An arginine on one of the target's helices stands at the edge of a patch of nonpolar side chains, offering a binder both a charged tip to pair with and a long stalk to lean against. The target is a blue-light sensor of the FAD-using (BLUF) family from Hyphomicrobiales, and the binder is a 68-residue minibinder that meets it with two helices. All structures and outcomes here come from computation, and no affinity has been measured.

Target: MIKQTCYVSLCQAGADGRVLSMFRDILTVSQRNNRANGLSGYLLFDRHYFAQVLEGDPRVVDATIARIKDDPRHRDIVLLGYRERRVRQFEGWAMGGAMIEAIHDREILLRRGLDSKGWQRKLDGEGLINLALDFAASRSTDI

Starting binder: NLLEEALKELSRDLFLFAEYQQAYEAAKEEDDEDNEDFLEFLEEEMEEMRKYIIKEAKQVYELYKKSR

Folding the sequences together gives this model.
């Protein structure tokens, strides 16, 4: 059994104030930690809010969430819930990621009944997982 | 106005592409192995944007033809 845990949070700008380099740092650290701890997941970011799903062994997931709560780059963390499964949905990504910026990113949100303003407030855990899967598929599908 | 709206969308995505390209070149110049995952991320995002920028440019052209 694996646990999938979802959260949203407010981004705190990094020391240099550059959003893309901060996203790089988060992805790099997350990928390293997740490989070491047997986790997988996906991270969405719109320059203001993060939304993340983490999956793996329940105790490891819970410990990782606790560590994220102490990370100064995250503020106002809101847990959207969790679920248990037999099979991972993000197995190929130690931590995948996508920016929600381009016009086609907005279209992905619209297909889920979301818009670029306030999308993070309207998500529940299942909604976030489905949205993350849509973004992951968009990055791997030819047009 | 549909043409003006399409031009705004294309312009926004071109600006984003240029920003990602600048971040890519900066990270590449650092010659740091820790940047490999970030470089791959930027390449994937830019490739996705490029596909849609081409479609947006075609849409602008078609709307321009209709407005003549």
């Amino acid at each position: 059994m694996i646990k999938q845990t979802c959260y949203v949070s407010l981004c705190q700008a990094g020391a240099d104030g550059r959003v893309l380099s901060m996203f790089r740092d988060i992805l790099t650290v997350s990928q390293r930690n997740n490989r070491a701890n047997g986790l997988s997941g996906y991270l969405l970011f719109d320059r203001h809010y993060f939304a993340q799903v983490l999956e793996g062994d329940p105790r490891v997931v819970d410990a990782t969430i606790a560590r994220i709560k102490d990370d100064p780059r995250h503020r106002d963390i809101v847990l959207l819930g969790y679920r248990e499964r037999r099979v991972r949905q993000f197995e190929g990504w130690a931590m995948g990621g996508a920016m929600i910026e381009a016009i086609h990113d907005r279209e992905i949100l619209l297909r889920r009944g979301l818009d670029s303003k306030g999308w993070q407030r309207k998500l529940d855990g299942e909604g976030l997982i489905n949205l993350a899967l849509d973004f992951a598929a968009s990055r791997s599908t030819d047009i | 106005n549909l043409l003006e709206e399409a031009l705004k969308e294309l312009s926004r995505d071109l600006f984003l592409f240029a920003e990602y390209q600048q971040a890519y070149e900066a990270a590449k110049e650092e010659d740091d192995e820790d940047n490999e995952d970030f470089l791959e991320f930027l390449e994937e995002e830019m490739e996705e944007m490029r596909k849609y920028i081409i479609k947006e440019a075609k849409q602008v052209y078609e709307l321009y033809k209709k407005s003549r």

That arginine is the target's Arg24, and the patch comprises its Leu20, Phe23, Leu27 and Met99. The site continues past the target's Glu101, Ala102, Ile103 and His104 to Arg139 and Ile143. Each step makes substitutions in the binder and is compared with the working design, the best so far.

The first step puts valine in place of Leu16 and leucine in place of Glu48, which on this prediction would make binding stronger. In the first helix, Val16 still touches the target's Glu101 but no longer reaches Ala102. In the second, Leu48 lies against the target's Arg139, as the glutamate did, and leaves His104. A nonpolar side chain may suit the arginine's stalk, but the contacts do not clearly explain the gain. Both substitutions enter the working design.

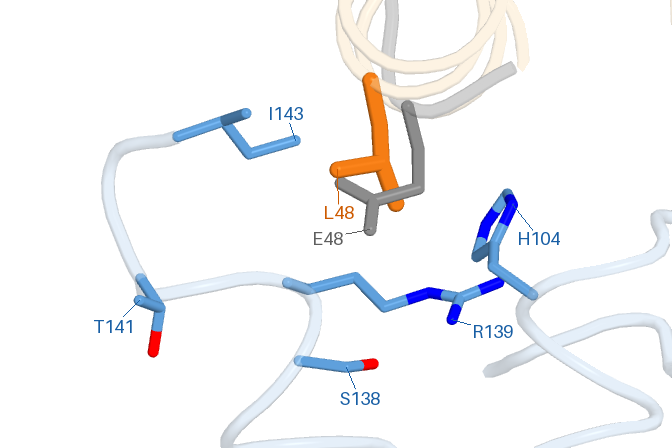
Leucine in place of Glu48 near the target's His104 and Arg139, with the old side chain gray, the new one orange and target residues blue. These views use one predicted model apiece and draw its polar contacts as dashes; a bond that most other predictions lack is treated as absent in the text.

When asparagine in place of Tyr20 and tyrosine in place of Glu30 are modeled, the complex is greatly destabilized, with no reliable binding mode. Tyr20 had rested on the target's Met99, and Glu30 had formed a salt bridge with its Arg24. Losing an aromatic contact and a charge pair together is a plausible cause. Neither substitution is kept.

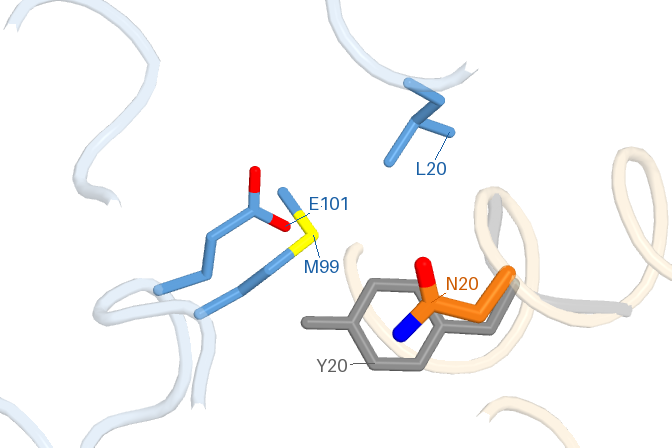
Asparagine in place of Tyr20, overlaid on the earlier design's pose, near the target's Leu20, Met99 and Glu101.

Leucine in place of Phe41, with arginine in place of Lys55, should leave binding about the same. Leu41 keeps the target's Phe23 and Leu27 and trades Met99 for Gly97, so a branched nonpolar side chain seems able to cover much of the patch. Lys55 only grazed the target's Ile143, and Arg55 finds no lasting partner. The working design is unchanged.

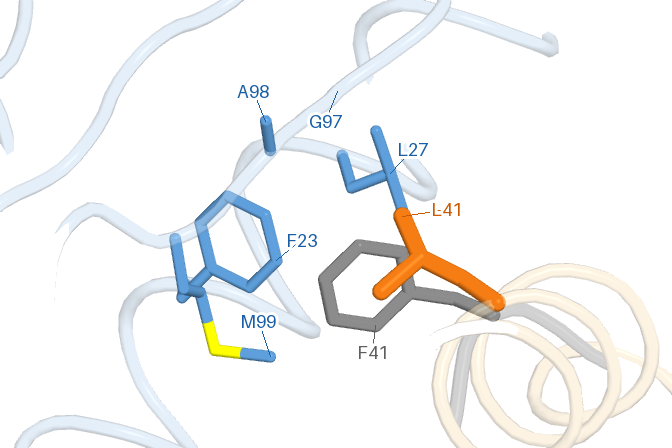
Leucine in place of Phe41, among the target's Phe23, Leu27, Gly97 and Met99.

With arginine in place of Glu19 and glutamate in place of Met49, predicted binding would be little different. Position 19 sits between opposite charges on the target: glutamate pairs with Arg47 while close to Glu101, and arginine simply reverses the attraction and the repulsion. Glu49 makes a hydrogen bond to the target's His104, which methionine hardly reached, but approaches the like charge of Asp105. These trades may cancel, and the pair is not adopted.

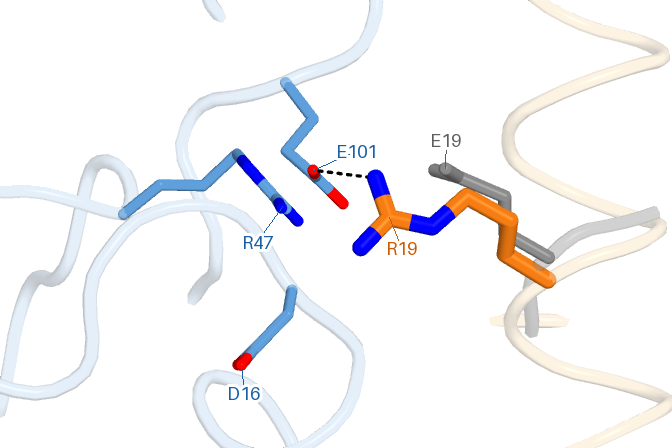
Arginine in place of Glu19, near the target's Arg47 and Glu101.

Modeling isoleucine in place of Val16, tryptophan in place of Glu19 and tyrosine in place of Glu45 severely destabilizes the complex, leaving its arrangement uncertain. Val16 had touched the target's Glu101, while the two glutamates had paired with its Arg47 and Arg139. Exchanging two salt bridges for bulky rings probably suits this charged surface poorly, though no one substitution can be blamed. All three are dropped.

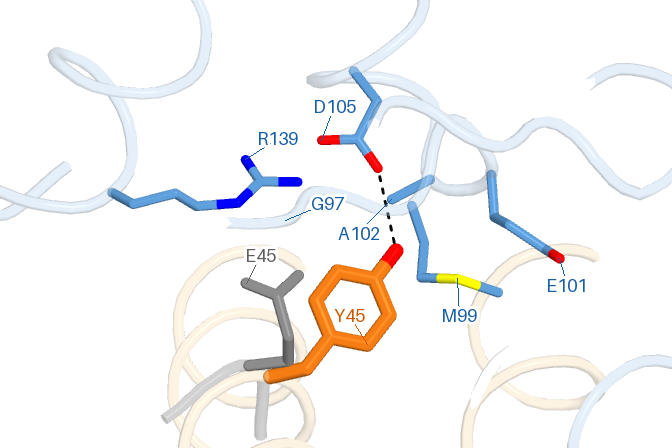
Tyrosine in place of Glu45, near the target's Met99, Asp105 and Arg139.

Giving the binder tyrosine in place of Phe38 and valine in place of Phe41 should make binding much weaker, and the prediction settles on no dependable pose. Phe38 had leaned on the target's Arg24, and Phe41 on its Phe23, Leu27 and Met99. Valine is shorter and less favorable in a helix, and tyrosine adds a hydroxyl that needs a partner, so either could spoil the fit. Both phenylalanines stay.

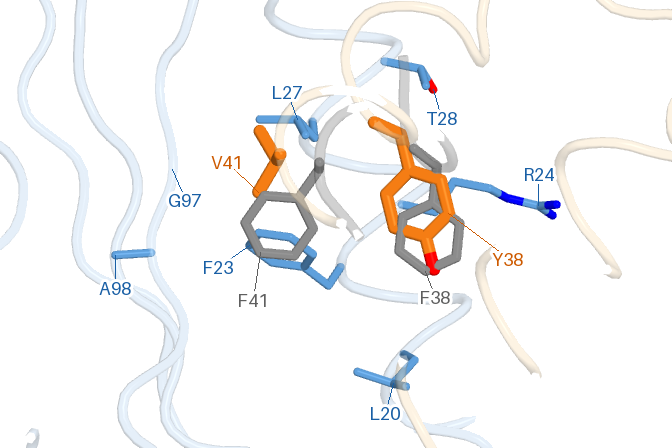
Valine in place of Phe41 and tyrosine in place of Phe38, near the target's Phe23, Arg24 and Leu27.

Tyrosine in place of Arg12 and alanine in place of Tyr52 would, on this prediction, weaken binding. Arg12 had a hydrogen bond to the backbone of the target's Glu101 and touched Ile103, but lay near the positive Arg106. Tyr12 gives up the first two contacts to rest on Arg106 and hydrogen-bond to it. Ala52 loses the ring's hold on the target's His104 and Ile143, which may outweigh any relief of repulsion. The pair is set aside.

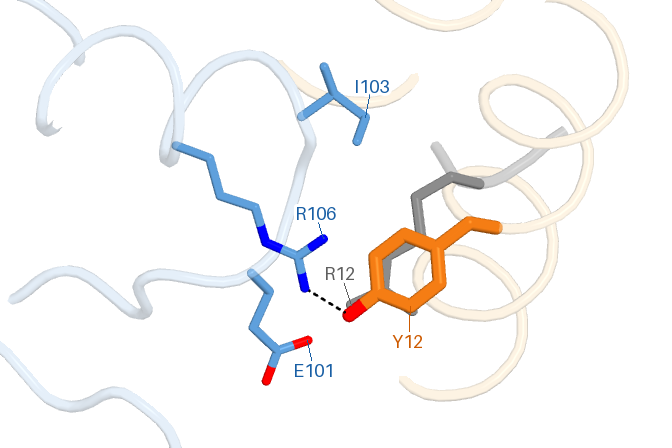
Tyrosine in place of Arg12, near the target's Glu101, Ile103 and Arg106.

When leucine in place of Glu19 and alanine in place of Leu48 are modeled, the complex is much less stable and cannot be placed with confidence. Leucine cannot continue the salt bridge to the target's Arg47, and alanine offers little surface to its Arg139. Either loss could matter, and the working design stands.

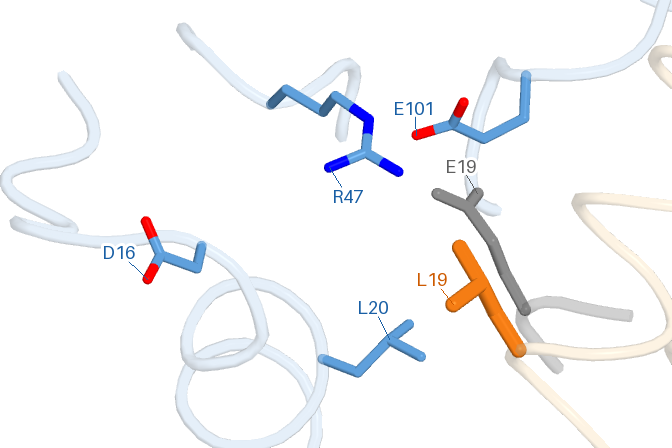
Leucine in place of Glu19, near the target's Leu20, Arg47 and Glu101.

Adding tyrosine in place of Arg12, serine in place of Asp34 and tyrosine in place of Phe38 should weaken binding greatly, and no trustworthy pose emerges. Besides altering the contacts around the target's Glu101, the step removes Asp34's salt bridge to its Arg32 and changes the ring beside its Arg24. Tyr38 has now appeared in two large losses, which makes it suspect without isolating it. None is carried forward.

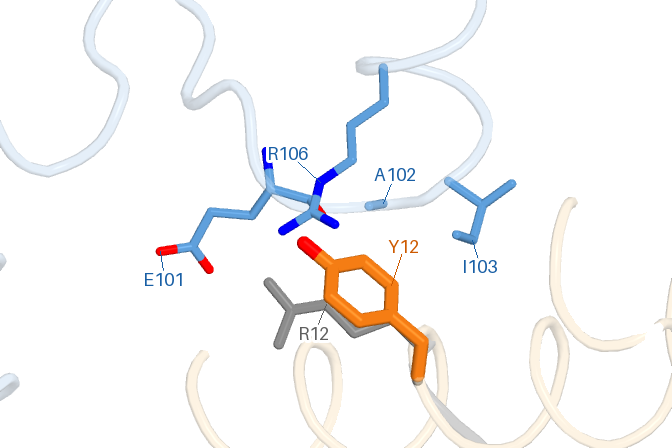
Tyrosine in place of Arg12, overlaid on the earlier design's pose, near the target's Glu101, Ile103 and Arg106.

Arginine in place of Leu7, tyrosine in place of Arg12 and leucine in place of Ala27 would strengthen predicted binding. This time Tyr12 retains the target's Ile103 and the backbone hydrogen bond to Glu101, while also lying against Arg106 and hydrogen-bonding to it. The binder's Leu27 reaches the target's Arg24, which alanine did not, although Glu30 loses its salt bridge there. Position 7 stays clear of the target. All three are adopted, and Tyr12's mixed history suggests that its value depends on the accompanying substitutions.

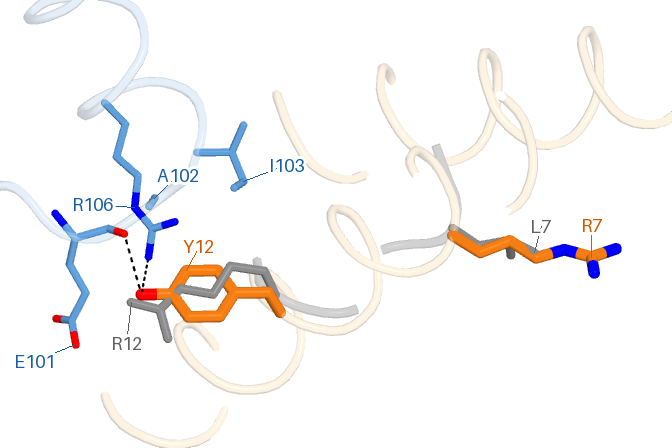
Tyrosine in place of Arg12 and arginine in place of Leu7, with the target's Glu101, Ile103 and Arg106.

Modeled with glutamine in place of Asp37, proline in place of Phe38 and methionine in place of Phe41, the complex is sharply destabilized and its geometry is unresolved. Asp37 had paired with the target's Arg35, and both rings had covered its Phe23 and Leu27. Proline also lacks the backbone NH that a helix needs, so the second helix itself may suffer. These substitutions are discarded.

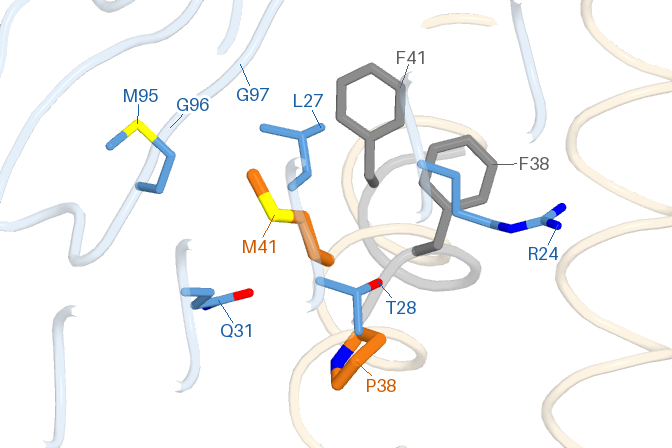
Methionine in place of Phe41 and proline in place of Phe38, near the target's Arg24, Leu27 and Gly97.

Serine in place of Tyr52, together with leucine in place of Glu56, should make binding weaker. Leu56 gains a firmer contact with the target's Ile103, but Ser52 only brushes the His104 on which tyrosine had rested. The binder's Tyr12 also loses both hydrogen bonds. This second setback with a small residue at 52 suggests that the ring is useful, and the working design keeps Tyr52 and Glu56.

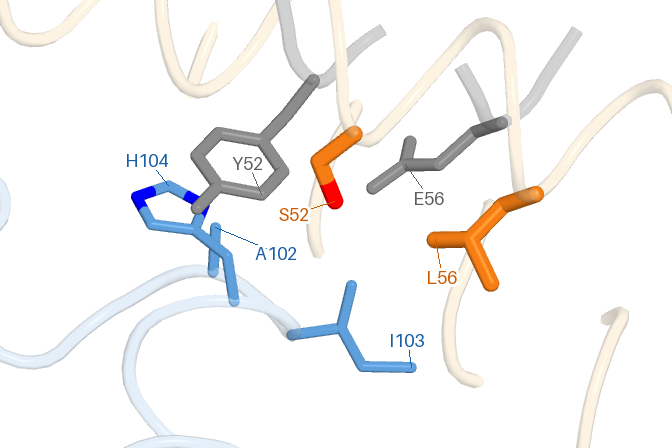
Serine in place of Tyr52 and leucine in place of Glu56, near the target's Ala102, Ile103 and His104.

On this prediction, alanine in place of Glu9 and phenylalanine in place of Leu27 would make binding stronger. Ala9 largely withdraws from the target's Ile103, while Phe27 spreads beyond Arg24 onto the target's Leu20 and Ser21. The binder's Glu30 and Asn35 also regain polar contacts with Arg24. The broader ring is an appealing explanation, but the two substitutions are not tested separately. Both join the working design.

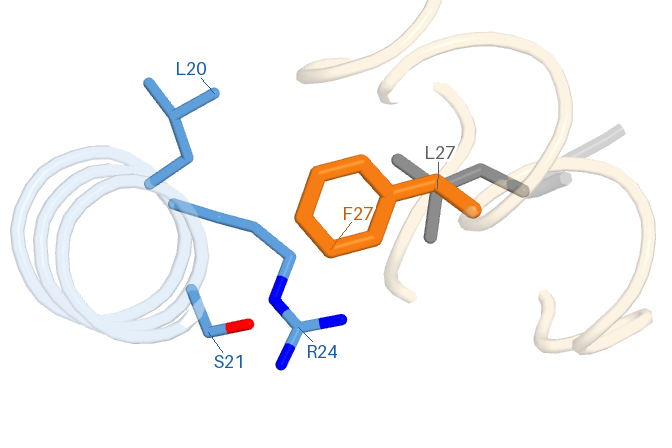
Phenylalanine in place of Leu27, beside the target's Leu20, Ser21 and Arg24.

When methionine in place of Phe41 and tryptophan in place of Glu56 are modeled, the complex is destabilized. Phe41 had spanned the target's Phe23, Leu27 and the strand from Gly97 to Met99, whereas Met41 holds only Phe23. Trp56 settles on the target's Ile103, apparently without compensating. Since leucine was tolerated at 41 earlier, coverage of the patch may matter more than aromaticity. Neither substitution is retained.

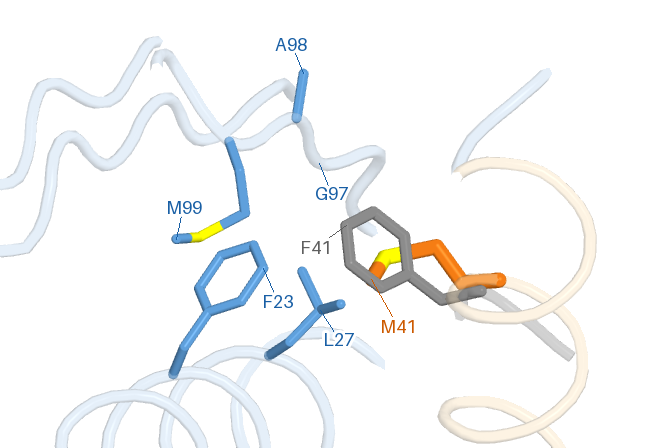
Methionine in place of Phe41, near the target's Phe23, Leu27 and Met99.

Adding tryptophan in place of Met49, alone, should make binding far weaker. Methionine had touched the target's Ala102, while tryptophan meets its Glu101 and His104. The binder's Tyr12 loses both hydrogen bonds, and its Asp13 exchanges a bond to the backbone of the target's Ile103 for one to His104. The large ring probably pushes this stretch out of alignment, as the smaller glutamate apparently did not. Met49 remains.

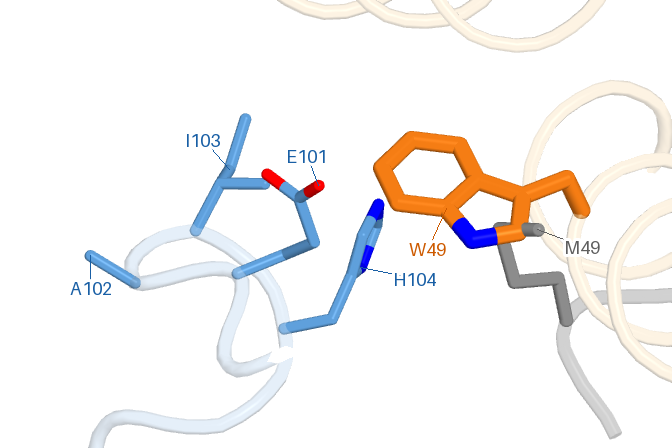
Tryptophan in place of Met49, beside the target's Glu101, Ala102 and His104.

Glutamate in place of Ala23, also alone, would make predicted binding stronger. Alanine scarcely reached the target's Leu20, whereas Glu23 lies along it and takes over the salt bridge to Arg47 from the binder's Glu19. Elsewhere, the binder's Phe27 gains the target's Arg18, and its Glu45 hydrogen-bonds to the backbone of Met99. A nonpolar stem ending in a negative charge seems well matched to a leucine beside an arginine. The substitution is kept.

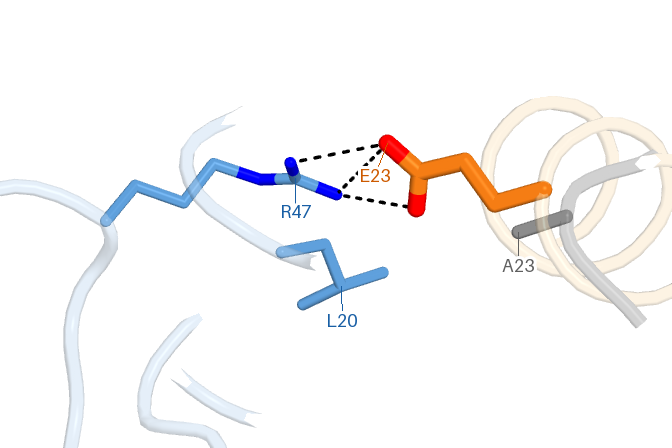
Glutamate in place of Ala23, with the target's Leu20 and Arg47.

This design is the best overall, with a confidently modeled interface and far better predicted binding than the start. It carries Arg7, Ala9, Tyr12, Val16, Glu23, Phe27 and Leu48.

Final binder: NLLEEARKALSYDLFVFAEYQQEYEAFKEEDDEDNEDFLEFLEEEMELMRKYIIKEAKQVYELYKKSR

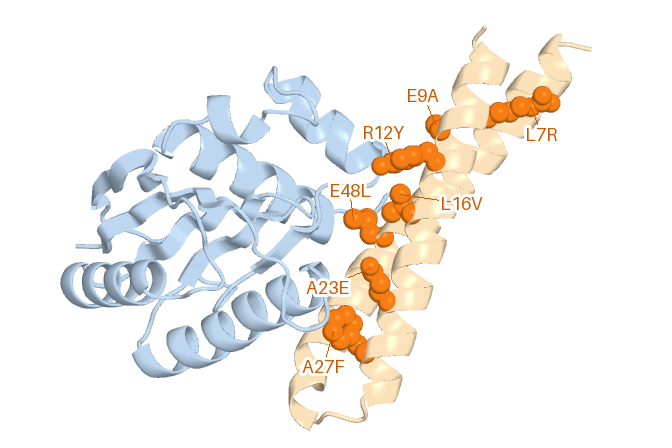
The whole final complex, with the target pale blue, the binder pale orange and side chains that differ from the start as orange spheres.

The predictions favor a nonpolar center ringed by acidic side chains. Phenylalanines at binder positions 27, 38 and 41, with Tyr20, cover the target's Leu20, Phe23, Arg24, Leu27 and Met99. Around them, the binder's Glu23, Glu30, Asp34, Asp37 and Glu45 pair with the target's arginines. Along the target's stretch from Glu101 to Arg106, the favored design has hydrogen bonds from Tyr12 and Asp13, a compact Val16, and Leu48 and Tyr52 against His104.

The predictions argue against tryptophan at 49 and, less directly, against small residues at 48 or 52, valine or methionine at 41, tyrosine or proline at 38, and uncharged replacements for the salt-bridging acids. Only Glu23 and Trp49 are tested singly, so the other preferences rest on combined substitutions and modeled contacts.